The target is a pyridoxamine 5'-phosphate oxidase N-terminal domain-containing protein from candidate division MSBL1.

Target sequence: MEGERIKEILRESFFAYFCSVDDQDQPHITPMFFVFDDETCTMYFVTRHDTKKVDNIRKRPYVSITVDFRDPSNPLNNEGVMLQGKVDVMLPAQTWEAGKNEMEFMYKLFQEKYPKIVLEQIDAFLSPEILIKITPEKITHWKGSNFSTIYPGR

Starting minibinder: MEYTEEDKKFFKENKELKKEVRELKKKYPNFPELFEEILKLLENYPNPHITYGVEIFLKVVTKK

Predicted complex (target, then binder):
């Protein structure tokens, strides 16, 4: 079903492309490591507080995120997912009361998905400055020219 | 959406912690020893937003 294929794509994909909008209405896109919690339909990112994307989303919290697979030999096999919605930008003070268990679970997901990266970049992961959290309002799946949309939480 | 004074203090202290962790990583390339040295280092960082986060992280990565 569409939901199971979307979860599979999010579980297996290495990078997400995170799009935010600045004060001058210009788009900003960067690749990011991410994890996805199937149970809550929630995507997590960690990043530094002093980046363009964080400046953007603190003022304009609506984002678009894509994850895709490309087949140069047969573009009809190109497949991907776009997630759209409002992000929560969370700092450590906000995460302790709401979710010691959520933080632990998020770290477990990152360790499971990127075990070598988490250890090699331990200073990036051991004390993140910003946790970006999104439960998407809209998910679009495509394969070749076929598109479908779901609205989680409706 | 302003950062609080607590947030600014965390960012400053966290930057210093991460610098020291990078130096420890150079001295202790094996993760059991590195994690022990990070725990010792935390004695110099009493900010609970740092200590709780690092302790949770180390709990997760050492339980394999």
């Amino acid at each position: 079903m569409e939901g199971e294929r979307i979860k599979e794509i999010l579980r297996e994909s290495f990078f997400a492309y995170f799009c935010s909008v600045d004060d001058q209405d210009q788009p900003h896109i960067t690749p990011m490591f991410f994890v996805f919690d199937d149970e809550t339909c929630t995507m997590y990112f960690v990043t530094r507080h002093d980046t363009k994307k964080v400046d953007n989303i603190r003022k304009r919290p609506y984002v678009s995120i894509t994850v895709d697979f490309r087949d140069p030999s047969n573009p009809l096999n190109n497949e991907g997912v776009m997630l759209q919605g409002k992000v929560d930008v969370m700092l450590p003070a906000q995460t302790w009361e709401a979710g010691k268990n959520e933080m632990e679970f998020m770290y477990k997901l990152f360790q499971e998905k990127y075990p070598k990266i988490v250890l090699e970049q331990i200073d990036a992961f051991l004390s993140p400055e910003i946790l970006i959290k999104i439960t998407p309002e809209k998910i679009t799946h495509w394969k070749g020219s076929n598109f479908s949309t779901i609205y989680p939480g409706r | 959406m302003e950062y609080t004074e607590e947030d600014k203090k965390f960012f400053k202290e966290n930057k210093e912690l991460k610098k020291e962790v990078r130096e420890l990583k150079k001295k202790y390339p094996n993760f059991p020893e590195l994690f022990e040295e990070i725990l010792k280092l935390l004695e110099n960082y009493p900010n609970p937003h740092i200590t709780y986060g690092v302790e949770i992280f180390l709990k997760v990565v050492t339980k394999k």

All structures here are modeled, and every effect on binding is a prediction untested by experiment.

Trial 1. Flag on binder replacements Lys18 to Pro and Phe35 to Trp: possible large affinity loss. Lys18 hydrogen bonds to the target backbone at Asp123 and Ser127, whereas proline only grazes target Arg48 and Asp123. Trp35 gives up the contact Phe35 makes with target Ile122. Proline may also distort the first helix, though the two effects cannot be separated. The starting design remains the incumbent.

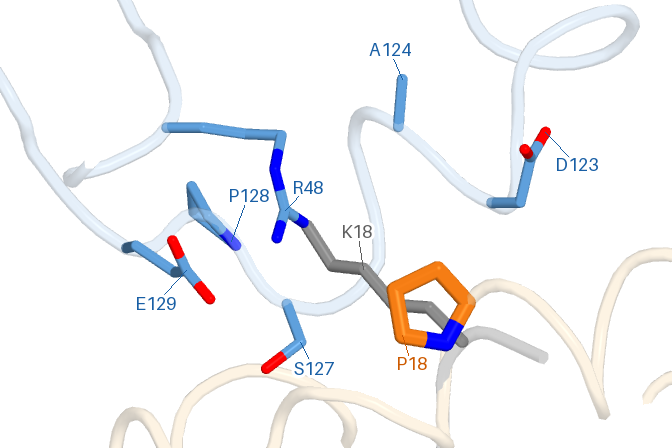
Lys18 to Pro, with the old side chain gray, the new one orange, and target residues including Arg48, Asp123 and Ser127 blue. Throughout, dashed lines are the polar contacts of just the one model drawn; a bond that most other predictions lack is treated as absent in the text.

Trial 2 looks at Asp7 to Gln with Phe10 to Leu. Predicted call: greatly reduces binding. In the incumbent, Asp7 rests against target Leu91, and Phe10 against target Pro92 and Glu129. Leucine may cover this patch less well than a ring, but the variant cannot be placed reliably enough to tell.

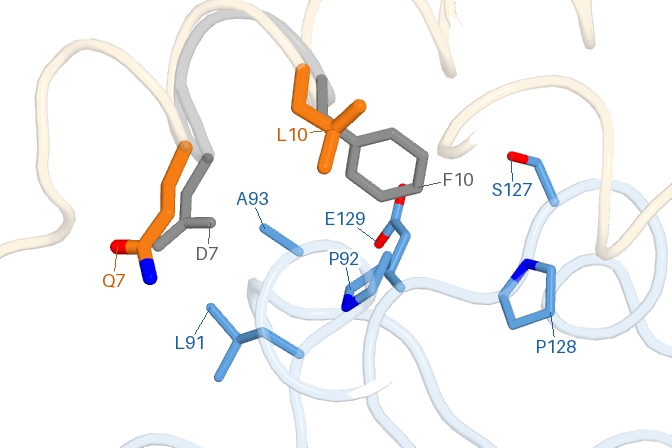
Asp7 to Gln and Phe10 to Leu near target Leu91, Pro92 and Glu129.

Trial 3. The variant with Glu6 to Trp and Leu34 to Tyr is set against the incumbent, and its predicted binding is far inferior. Glu6 has no lasting partner and Leu34 only brushes target Ile122. No dependable complex emerges with the bulkier rings, and the old contacts do not explain why.

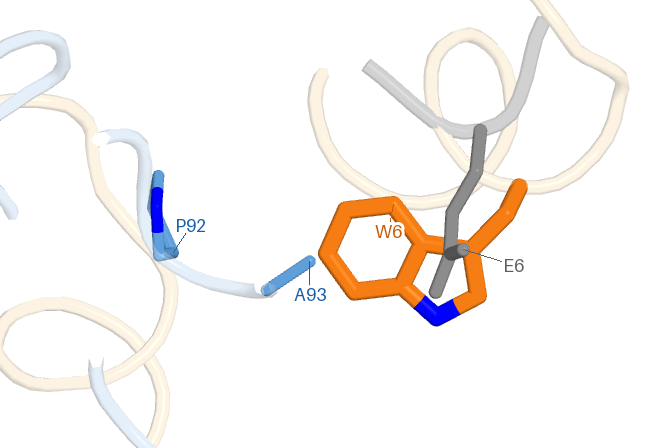
Glu6 to Trp, overlaid on the incumbent's pose near target Pro92 and Ala93.

Trial 4. Relative to the incumbent, Lys18 to Thr with Pro48 to Phe seems to disfavor complex formation in the model. Thr18 hydrogen bonds to target Arg48 but drops lysine's backbone bonds to target Asp123 and Ser127, perhaps for lack of reach. Position 48 stays unengaged, and binder Ile38 leaves target Leu126.

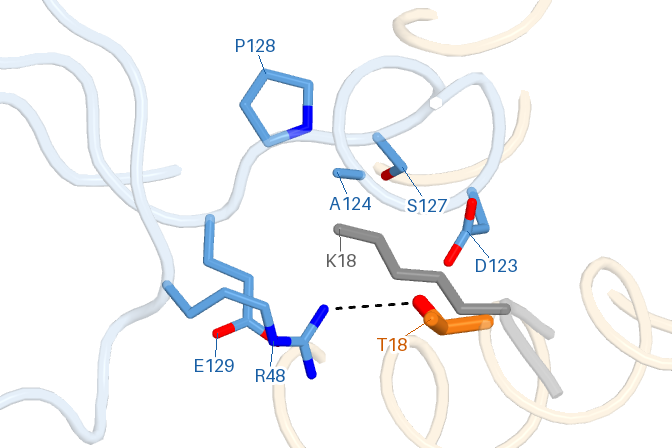
Lys18 to Thr beside target Arg48, Asp123 and Ser127.

Trial 5. Flag on Phe10 to Trp with Leu17 to Phe: possible no-op for predicted affinity. Trp10 keeps target Glu129 and trades target Pro92 for Leu91 and Ala93. Phe17 reaches target Leu126, where leucine has no stable contact. The added hydrophobic contact brings no evident net benefit, and neither replacement is kept.

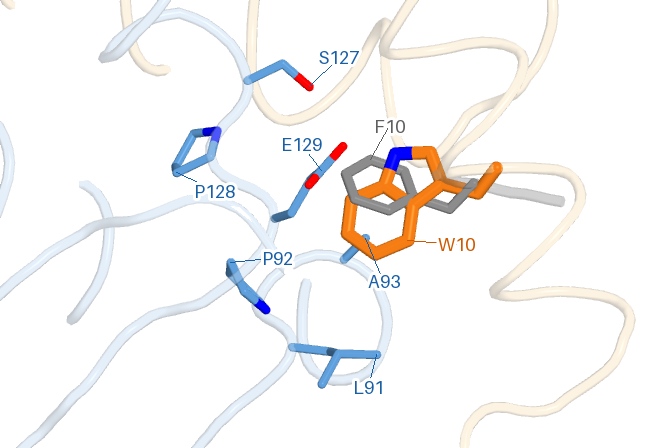
Phe10 to Trp among target Leu91, Pro92, Ala93 and Glu129.

Trial 6 looks at Leu17 to Phe with Phe57 to Met. Predicted call: does essentially nothing to binding. Phe17 settles against target Leu126 and Ser127. Met57 retains target Tyr107, Val118 and Leu126 but loses the ring's contacts with Ile122 and Phe125. A gain and a loss may be cancelling, and the incumbent stays.

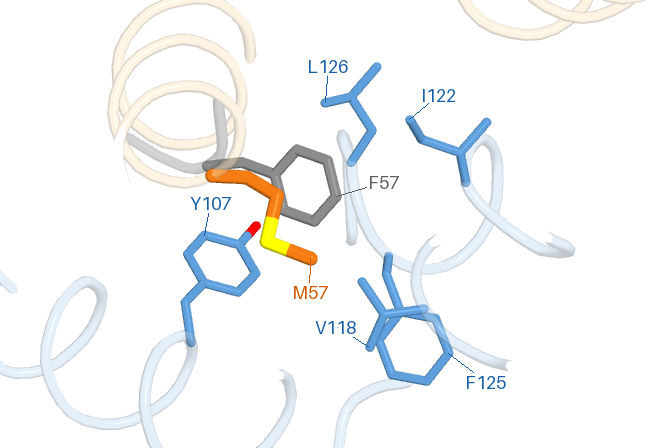
Phe57 to Met among target Tyr107, Val118, Ile122, Phe125 and Leu126.

Trial 7. Set against the incumbent, Met1 to Phe with Phe31 to Tyr gives far inferior computed binding. Met1 bonds through its backbone to target Arg58, and Phe31 lies against target Leu119. A hydroxyl might suit that nonpolar contact poorly, but the variant's placement is too uncertain to check.

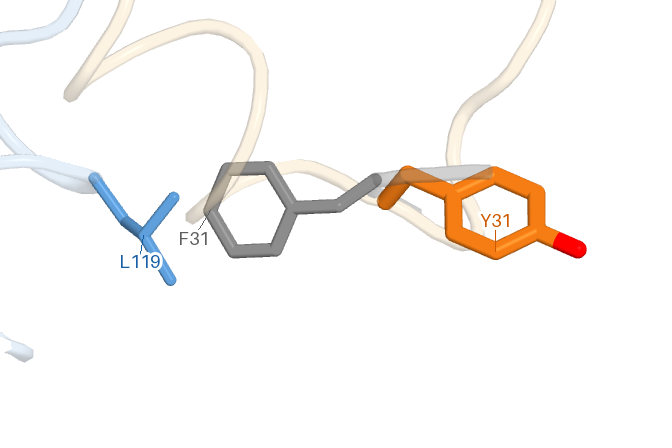
Phe31 to Tyr, overlaid on the incumbent's pose beside target Leu119.

Trial 8. Relative to the incumbent, Glu6 to Tyr with Lys64 to Asn is predicted to strongly disfavor complex formation. Neither original residue holds the target steadily, yet the variant finds no convincing bound position. Both replacements remove a charge, but contacts offer no explanation.

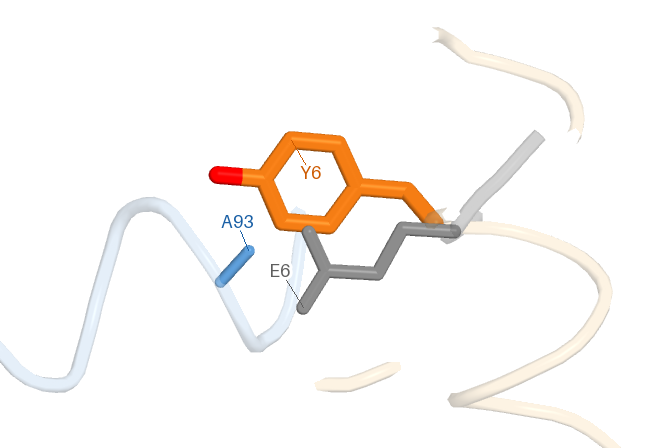
Glu6 to Tyr, overlaid on the incumbent's pose near target Ala93.

Trial 9. Flag on Asp7 to Val with Phe35 to Leu: large predicted affinity loss. The original residues touch target Leu91 and Ile122, respectively, and the new contacts are unresolved. Branched valine may sit poorly in the helix, and leucine may not fill the ring's space.

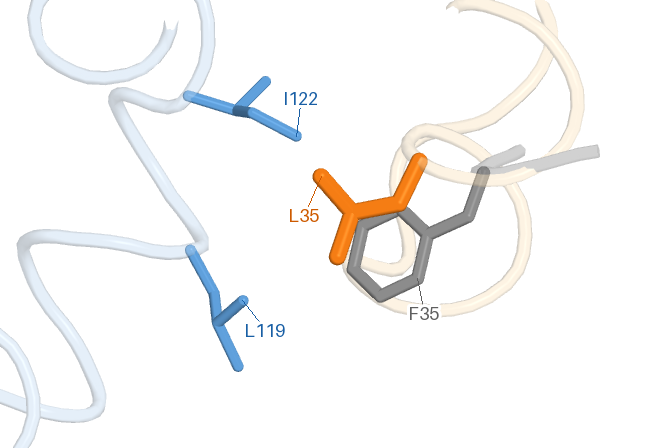
Phe35 to Leu, overlaid on the incumbent's pose near target Leu119 and Ile122.

Trial 10 looks at Tyr52 to Leu with Val54 to Ser, both in the binder's third helix. Predicted call: enhances binding. Leu52 preserves tyrosine's contact with target Trp96 and adds target Lys100. Ser54 stays against target Leu126 and also hydrogen bonds to its backbone, which valine's side chain cannot do. Elsewhere, binder Asn14 gains a hydrogen bond to target Glu129. Either replacement could be responsible, and both enter the new incumbent.

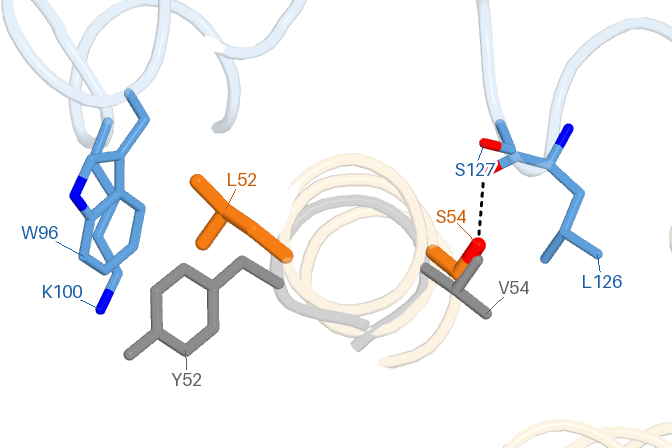
Tyr52 to Leu and Val54 to Ser with target Trp96, Lys100, Leu126 and Ser127.

Trial 11. The variant with Arg22 to Leu and Leu58 to Met is set against this incumbent, and its modeled binding is far inferior. Arg22 forms a salt bridge with target Asp123, and Leu58 leans on target Leu126. No reliable pose results, but leucine cannot pair with an acid, which plausibly contributes.

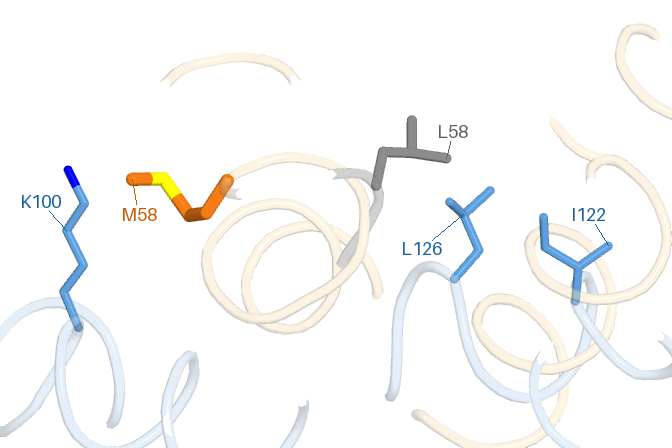
Leu58 to Met, overlaid on the incumbent's pose near target Ile122 and Leu126.

Trial 12. Relative to the incumbent, Phe31 to Arg with Ser54 to Val seems to strongly disfavor the modeled complex. The pair puts a charge where a ring meets target Leu119 and removes the hydroxyl that bonds to target Leu126. The bound geometry becomes uncertain. Since the starting design accommodates valine, arginine is the likelier cause.

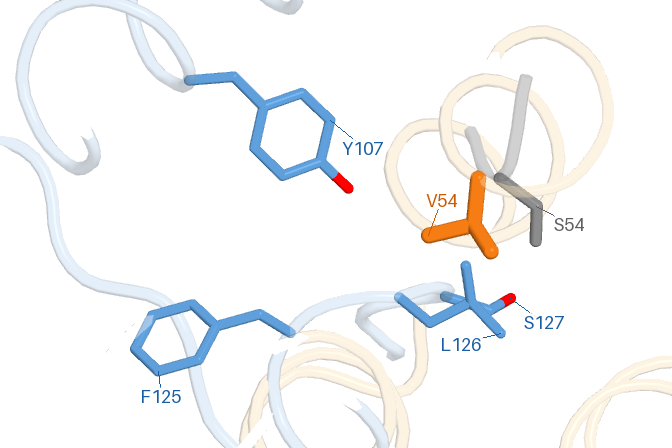
Ser54 to Val, overlaid on the incumbent's pose near target Phe125, Leu126 and Ser127.

Trial 13. Flag on Asn14 to Tyr with Ile50 to Gln: steep predicted affinity loss. Asn14 hydrogen bonds to target Ser127 and Glu129, while Ile50 only skims that serine. Tyrosine is probably too large to reproduce the amide's bonds, although there is no trustworthy pose to confirm it.

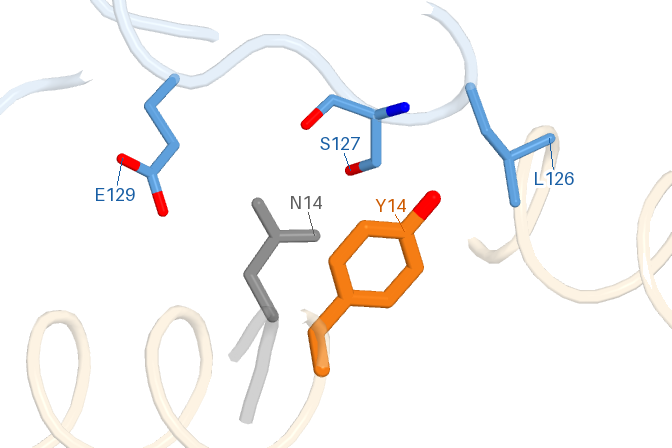
Asn14 to Tyr, overlaid on the incumbent's pose beside target Ser127 and Glu129.

Trial 14 looks at Lys25 to Glu with Ile38 to Leu. Predicted call: sharply reduces binding. Lys25 bonds to the target backbone at Glu120, lies along Ile122 and forms a salt bridge with Asp123. Glu25 merely grazes target Ile122, and is plausibly repelled by the nearby acids. Leu38 keeps only a trace of isoleucine's hold on target Ile122 and Leu126, and binder Ser54 loses its hydrogen bond to the latter.

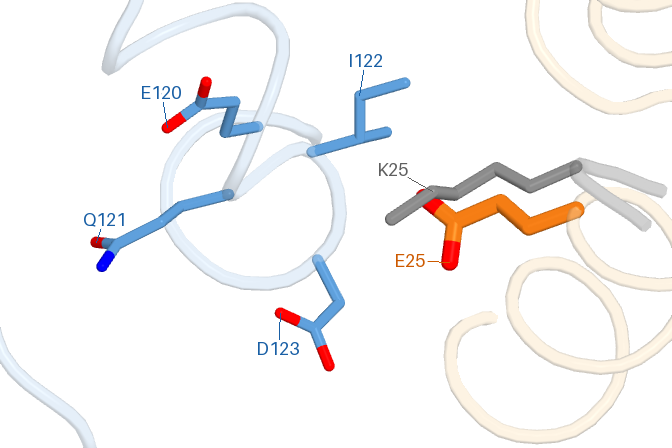
Lys25 to Glu facing target Glu120, Ile122 and Asp123.

Trial 15. Set against the incumbent, Phe11 to Arg with Leu52 to Gln shows far inferior predicted binding. Arg11 adds a hydrogen bond to target His49 but loses the ring's contact with target Glu129, from which binder Phe10 and Asn14 also disengage. Gln52 keeps target Trp96 but leaves Lys100. New polar bonds apparently fail to make up for the lost nonpolar surface.

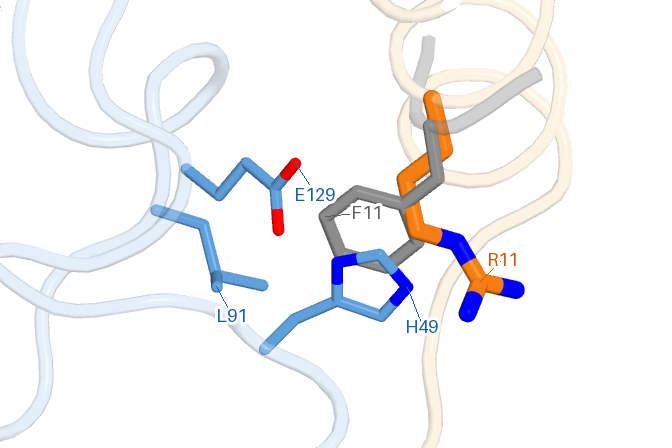
Phe11 to Arg among target His49, Leu91 and Glu129.

Trial 16. Relative to the incumbent, Met1 to Thr with Leu17 to Phe seems to favor complex formation in the model. Thr1 keeps the backbone bond to target Arg58, without methionine's additional packing. Phe17 sits firmly against target Leu126 and Ser127, which leucine scarcely reaches, and binder Val21 joins it at Leu126. Better coverage there is a plausible cause, but Phe17 also appears in two neutral pairs, so it cannot take sole credit. Both replacements are carried forward.

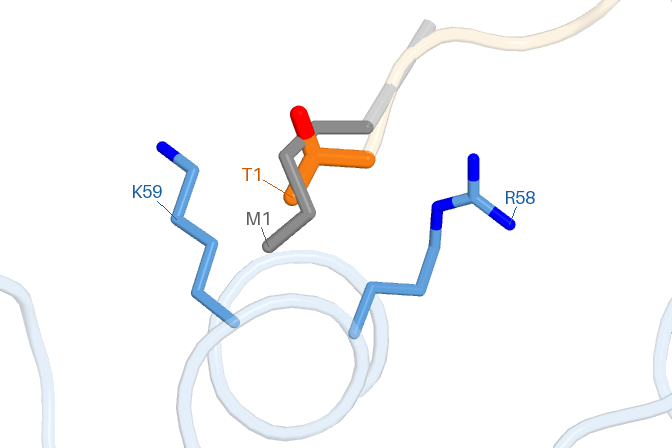
Met1 to Thr beside target Arg58 and Lys59.

Trial 17. Flag on binder Tyr3 to Phe and His49 to Leu: possible affinity loss in the model. Tyr3 hydrogen bonds to the backbone of the target's own His49, and binder His49 to that of target Ala93. Both bonds disappear. Phe3 adds target Leu91 and Ile130, and Leu49 meets target Pro92 and Ala93, seemingly without compensating. The first helix also loses packing against target Asp123, and the incumbent stays.

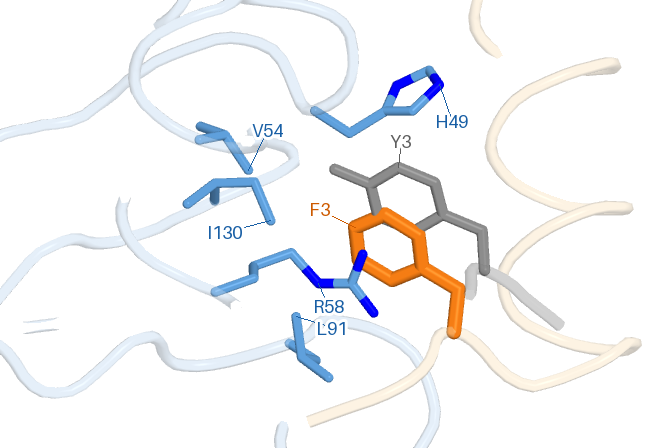
Tyr3 to Phe among target His49, Arg58, Leu91 and Ile130.

The best design overall carries Met1 to Thr, Leu17 to Phe, Tyr52 to Leu and Val54 to Ser. Its interface is modeled with confidence, and its predicted binding is far better than the starting design's.

Final sequence: TEYTEEDKKFFKENKEFKKEVRELKKKYPNFPELFEEILKLLENYPNPHITLGSEIFLKVVTKK

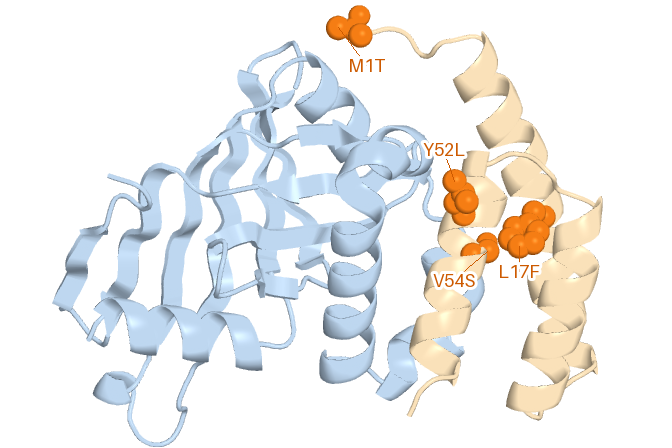
The final complex, with the target pale blue, the binder pale orange and the side chains that differ from the start as orange spheres.

The predictions favor a binder that surrounds target Leu119, Ile122 and Leu126 with hydrophobic side chains, here Phe17, Val21, Phe31, Phe35, Ile38, Phe57 and Leu58. They also favor rings at binder positions 10 and 11, near target Leu91 and Glu129, and leucine at 52 against target Trp96.

Around these patches, the models prefer long basic residues at binder positions 18, 22 and 25, facing target Asp123, and compact hydrogen bonders at 14 and 54 for the target stretch from Leu126 to Glu129. Binder Tyr3 and His49 supply further bonds to the target backbone.

The predictions argue against an acid at binder position 25, proline or threonine at 18, arginine in place of interface rings, and stripping polar groups that reach the target backbone. Both variants with a ring at position 6 also fare badly, for unclear reasons. Every trial changes a pair of residues, so each single-position preference remains an inference.